The starting design was a 77-residue minibinder modelled against a winged helix-turn-helix transcriptional regulator from Pseudomonadota, with its first two helices lying across the target's helices.

Target sequence: MHKNADKATDLLKALASRNRLLILCHLLDGEKTVGELAGLLELRHAAASQQLSLLRKDGLVTGRRDKQTIYYSLASDEAEQVLAVLHKGFCEPPKKKNRKSGNPRAKPFPCFPV

Starting design: NEALRRLARAFRLVVRLFVRAVKRGMDRREVKRYFDDTVDAILDIVLERGRLSERERRAARRLGREARRQFYRLISQ

Here is the predicted structure of the unmutated complex.
């Protein structure tokens, strides 16, 4: 059980980890399975699961079971508010200035500058 | 360069977030450590996935050093 100060500390620690930072940013866009997160992070399934276990222990994510699949989502209003500030700086697509052709290969909204 | 402009904006937001944590009384030594690790994590991601030229990679690293200098200056007040 965490107090508000402990939750802020846990959030700053997660931001300081490349893999947990990426997981939290991707979850701002909606629920994802461990397989989806592993693919997005280019991690093995077990490694992504380990990162999600750490985030769940700290109360930053939760899992919702639907049939045989677990969908992870953000579980902290405080984390969502902080990540939204970072998301606006990192993960919003550029407006209309970049003209890349390859539309079938266009990735969805990236969380970091590319 | 648009990617570098986005990175600079991201670092400014990170600096503001961590300075606010110090000013709200979070443990200064822990916040400093987490800030440095966050800058490193962002650079690792950008340099790995950003498809930057060597010139752009050097500029990205300079932006990280500038973010560190700004953070430490602001929390020394």
């Amino acid at each position: 059980m965490h107090k508000n100060a402990d939750k802020a500390t846990d959030l700053l620690k997660a931001l300081a980890s490349r893999n947990r930072l990426l997981i939290l940013c991707h979850l701002l866009d909606g629920e994802k399975t461990v397989g989806e997160l592993a693919g997005l992070l280019e991690l093995r399934h077990a490694a992504a699961s380990q990162q999600l276990s750490l985030l769940r222990k700290d109360g930053l994510v939760t899992g919702r079971r639907d049939k045989q699949t677990i969908y992870y989502s953000l579980a902290s209003d405080e984390a969502e508010q902080v990540l939204a500030v970072l998301h606006k700086g990192f993960c919003e697509p550029p407006k209309k200035k970049n003209r890349k052709s390859g539309n079938p290969r266009a990735k969805p909204f990236p969380c970091f500058p590319v | 360069n648009e990617a570098l402009r986005r990175l600079a904006r991201a670092f400014r937001l990170v600096v503001r977030l961590f300075v606010r944590a110090v000013k709200r009384g979070m443990d200064r030594r822990e916040v400093k450590r987490y800030f440095d690790d966050t800058v490193d994590a962002i650079l690792d991601i950008v340099l790995e996935r950003g498809r930057l030229s060597e010139r752009e990679r050097r500029a990205a690293r300079r932006l990280g050093r500038e973010a560190r200098r700004q953070f430490y200056r602001l929390i020394s007040q």

On the binder's first helix, Ala10, Leu13, Leu17 and Phe18 met a hydrophobic surface formed by target Leu12, Val82, Val85 and Phe90. The second helix ran past target Lys13, Leu15, Ala16 and Arg18. All structures and outcomes described here were computed, and none was measured experimentally.

The I45K variant was predicted to bind more weakly than the starting design and was dropped. Ile45, on the second helix, had packed against target Arg18, Leu22 and Phe112. Lysine gave no reliable pose, perhaps because it brought positive charge to a largely greasy site beside an arginine.

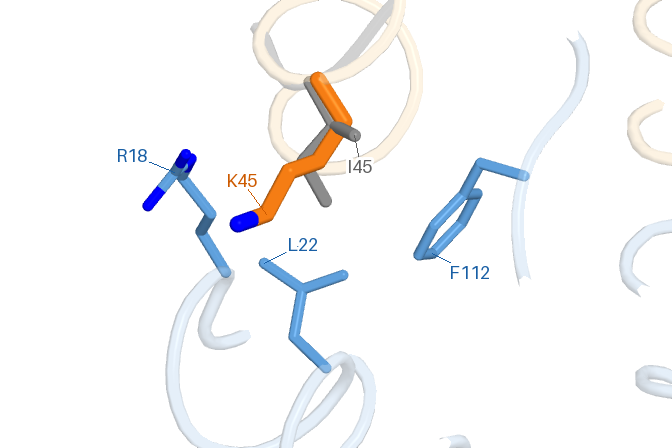
I45K laid onto the earlier pose near target Arg18, Leu22 and Phe112, with the old side chain gray, the new one orange and target residues blue. Only one of the repeated predictions is pictured each time, with dashes for its possible hydrogen bonds; only those that persist from model to model count as bonds in the text.

The R6N variant was expected to bind better and became the parent sequence. Arg6, on the first helix, had only grazed target Gly89 and Pro94, whereas Asn6 rested against target Lys88, where a neutral side chain may be easier to accommodate. The binder also shifted, bringing Ile45 and Val46 onto target Phe90 as Ala10 left it.

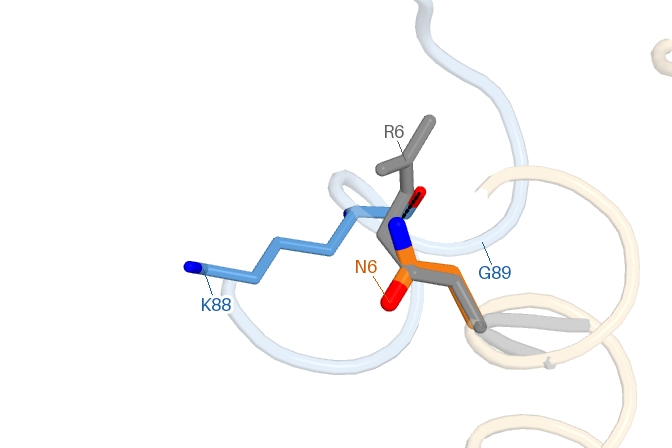
R6N near target Lys88 and Gly89, with the old binder laid onto the new pose.

With F18H, the binder's predicted binding rose far above that of the parent sequence, and the change was kept. Both rings packed from the first helix against target Leu12, which binder Tyr34 now reached too. A smaller, more polar ring may have fitted better, though the contacts do not explain so large a gain.

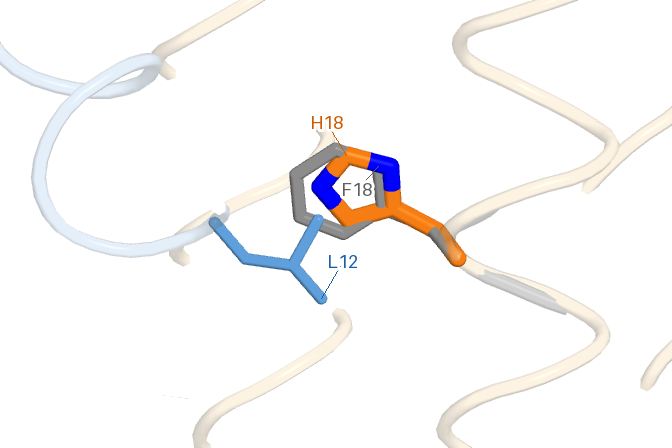
F18H beside target Leu12.

In the H18K variant, the modelled hold on the target was far weaker, so histidine stayed. No dependable pose emerged. A flexible, charged chain was probably a poor substitute for either ring against target Leu12.

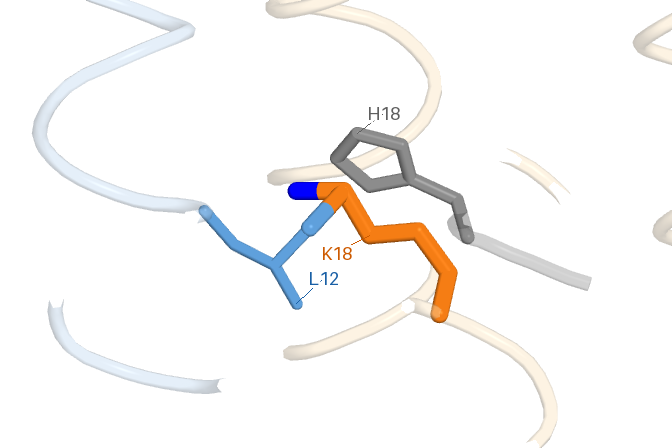
H18K beside target Leu12.

The A10V variant was predicted to be a much weaker binder and was discarded. Ala10, on the first helix, had touched target Leu86, and valine reached Gly89 and Phe90 as well. However, binder Asn6 lost target Lys88 and Ile45 lost Phe90, suggesting that the branched side chain crowded a snug site.

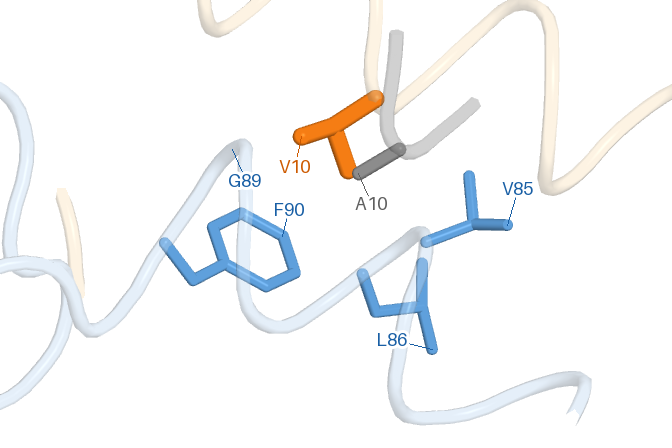
A10V among target Val85, Leu86, Gly89 and Phe90.

The D37Y variant was set aside, with poorer computed binding. Aspartate and tyrosine both packed from the second helix against target Ala16, so the large ring found no new partner. Binder Thr38 gained a hydrogen bond to the backbone of target Leu15, and the contacts leave the decline unexplained.

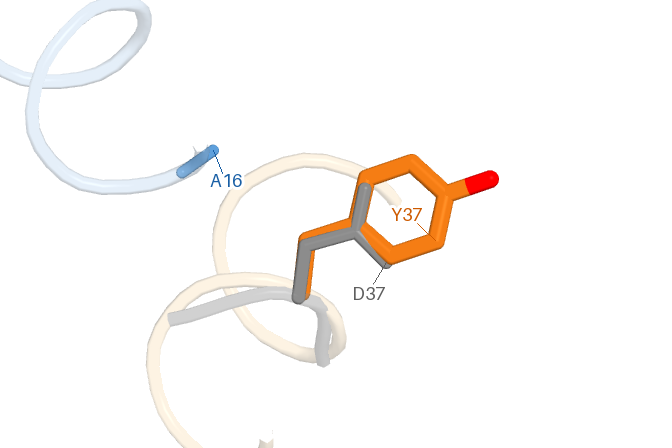
D37Y beside target Ala16.

With A3I and R51L together, the binder likely bound about as well as the parent sequence, which was retained. Ala3, on the first helix, had brushed target Gly89, and Arg51, in the loop after the second helix, had lain against target Pro108. Both replacements packed on target Glu92, a charged residue that may offer little to hydrophobic side chains.

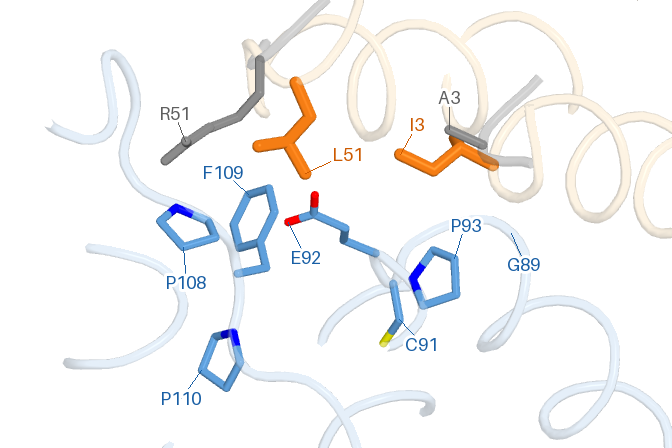
R51L and A3I with target Gly89, Cys91, Glu92, Pro93, Pro108, Phe109 and Pro110.

In the L17N variant, the predicted hold was far weaker, and the change was rejected. Leu17, on the first helix, had packed against target Val82, which the shorter, polar asparagine scarcely reached. Binder Ile42 also moved from target Phe90 to Leu86. The site appeared to need a hydrophobic side chain.

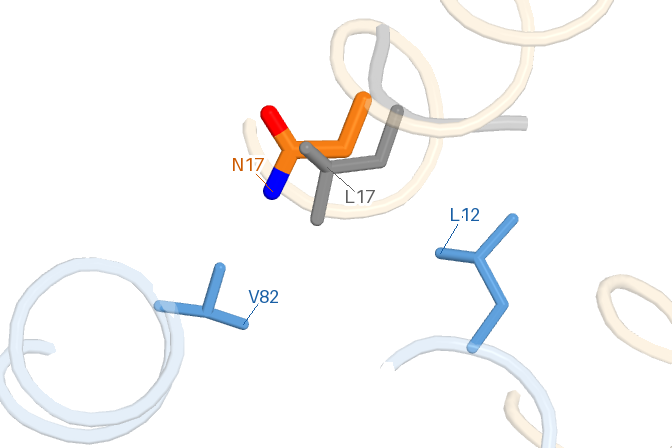
L17N near target Leu12 and Val82.

The T38S variant was computed to be the weaker binder and was not kept. Thr38, on the second helix, had packed on target Leu15 and hydrogen-bonded to the backbone of Ala16. Serine preserved both interactions and added a bond to the Leu15 backbone, so the loss may reflect the snugger fit that threonine's methyl group provided.

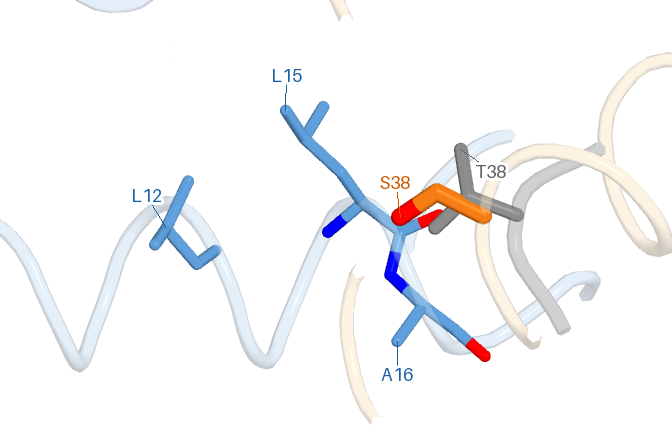
T38S near target Leu12, Leu15 and Ala16.

The variant combining V14S and V46F was predicted to bind better and became the parent sequence. On the first helix, Val14 had grazed target Leu86, and serine made no lasting contact. On the second, Phe46 took over valine's contact with target Phe90, pairing aromatic rings. In the binder's loop, Arg49 gained a hydrogen bond to the backbone of target Cys91, and the Gly50 backbone bonded to target Glu92. Neither change was tried alone, so the credit could not be divided.

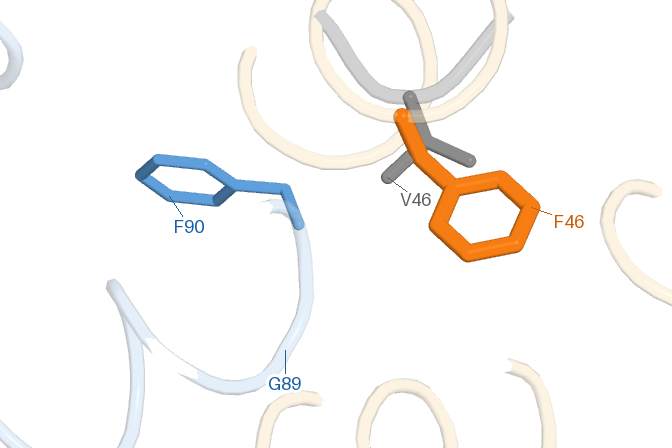
V46F near target Gly89 and Phe90, with the old binder laid onto the new pose.

With G50H and R51P, expected binding fell far below that of the parent sequence, and both were dropped. The backbone of Gly50 had hydrogen-bonded to target Glu92 and Asn103. Arg51 had formed a salt bridge with Glu92, bonded to the backbone of target Pro93 and packed on Lys95. His50 merely skimmed target Gly89 and Phe90, while Pro51, lacking both a charge and a backbone NH, made no stable contact.

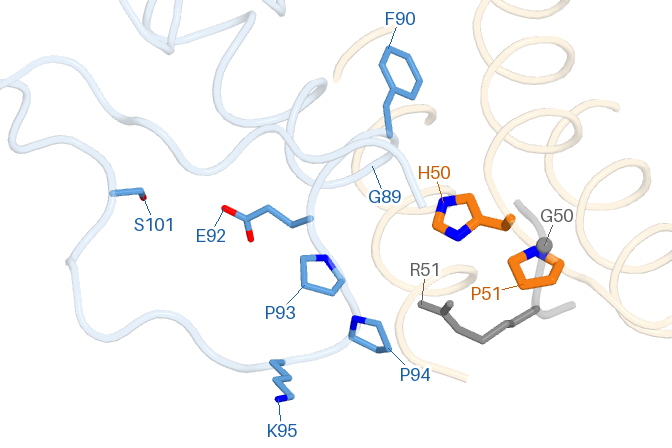
G50H and R51P with target Gly89, Phe90, Glu92, Pro93, Pro94, Lys95 and Ser101.

In the variant with G50H alone, the modelled hold was weaker, so glycine stayed. Histidine packed on target Phe90, Cys91 and Glu92 and bonded to the Phe90 backbone, but glycine's hydrogen bonds disappeared, as did binder Arg49's contacts with Cys91 and Glu92. The loop probably depended on glycine's flexibility. The milder decline implied that R51P had added to the previous loss.

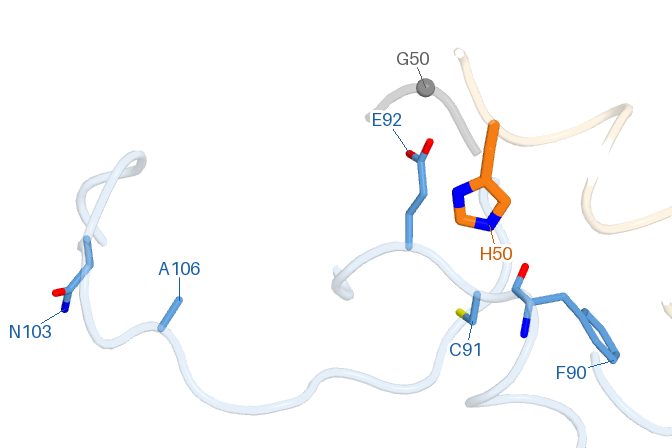
G50H with target Phe90, Cys91, Glu92, Asn103 and Ala106.

The L17A variant was predicted to be far weaker and was rejected. Alanine lost leucine's contact with target Val82, and the pose shifted, separating binder Tyr34 from target Ala16 and Phe46 from Phe90. Together with L17N, this suggested that the position needed reach as well as nonpolar character.

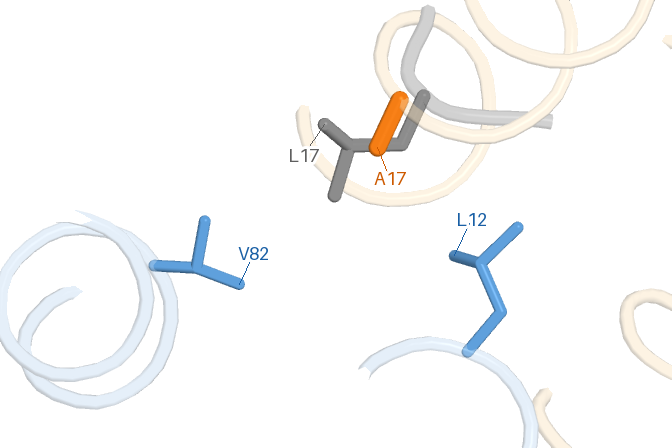
L17A near target Leu12 and Val82.

The variant carrying A10V and E48G was discarded, with much poorer computed binding. Valine, like alanine, packed on target Leu86. Glu48, on the second helix, had formed a salt bridge with target Arg18 and a backbone hydrogen bond with Lys107. Glycine made neither, although binder Asp44 picked up Arg18. Since A10V had already fared badly alone, the loss could not be pinned on E48G.

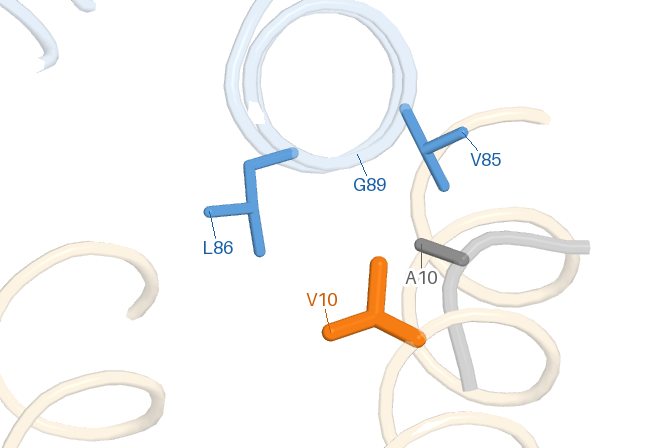
A10V near target Val85, Leu86 and Gly89.

With L7H, the binder was expected to fall far below the parent sequence, and leucine was retained. Leu7, on the first helix, had made only glancing contact with target Gly89, yet histidine left no trustworthy pose. Leucine may have supported the binder's own fold, but the contacts do not settle this.

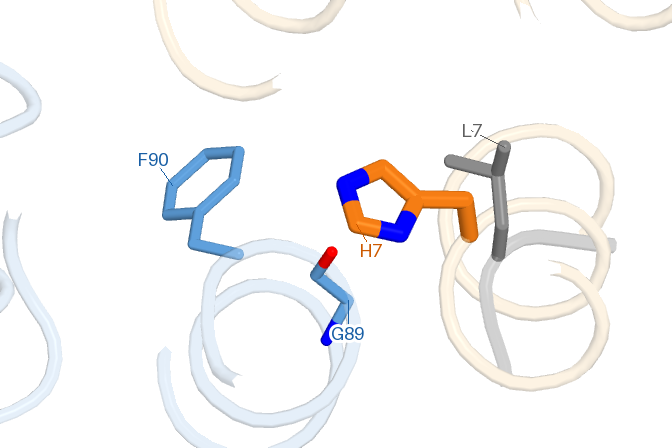
L7H near target Gly89 and Phe90.

In the variant with L7F and E48Q, the predicted hold was far weaker, and neither change was kept. Phe7 grazed target Gly89 as leucine had. Neutral Gln48 replaced the salt bridge to target Arg18 with a hydrogen bond and lost the backbone bond to Lys107. Binder Phe46 also left target Phe90. Either the bulkier ring or the missing charge could have been responsible.

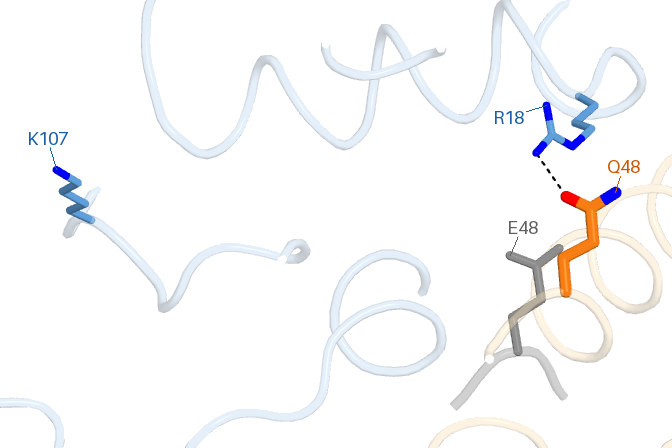
E48Q with target Arg18 and Lys107.

The best design overall carried R6N, V14S, F18H and V46F. It was predicted to bind far better than the starting design, with a confidently modelled interface.

Final design: NEALRNLARAFRLSVRLHVRAVKRGMDRREVKRYFDDTVDAILDIFLERGRLSERERRAARRLGREARRQFYRLISQ

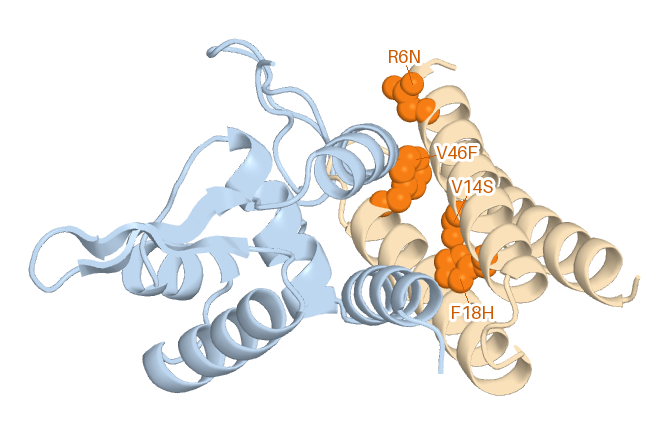
The final complex, with the target pale blue, the binder pale orange and side chains that differ from the start shown as orange spheres.

For this target, the predictions favored well-fitted hydrophobic packing bordered by polar contacts. On the binder's first helix, that meant neutral Asn6 beside target Lys88, small Ala10 against Leu86, Leu13 and Leu17 over Val82, and a histidine ring at position 18 against Leu12. Leucine was also preferred at position 7, despite its slight contact.

On the second helix, the favored designs kept Asp37 and Thr38 at target Ala16, with hydrophobic Ile45 and Phe46 against Phe90, although Phe46 was only introduced alongside Ser14. Acidic Glu48 complemented target Arg18, but its contribution was never isolated. In the following loop, Arg49, flexible Gly50 and positively charged Arg51 engaged the target around Cys91 and Glu92.

The predictions argued against lysine at binder positions 18 and 45, extra bulk at 10, 37 and 50, shorter side chains at 17 and 38, histidine at 7 and probably proline at 51. Additional contacts were no guarantee of better predicted binding, especially when they displaced existing ones.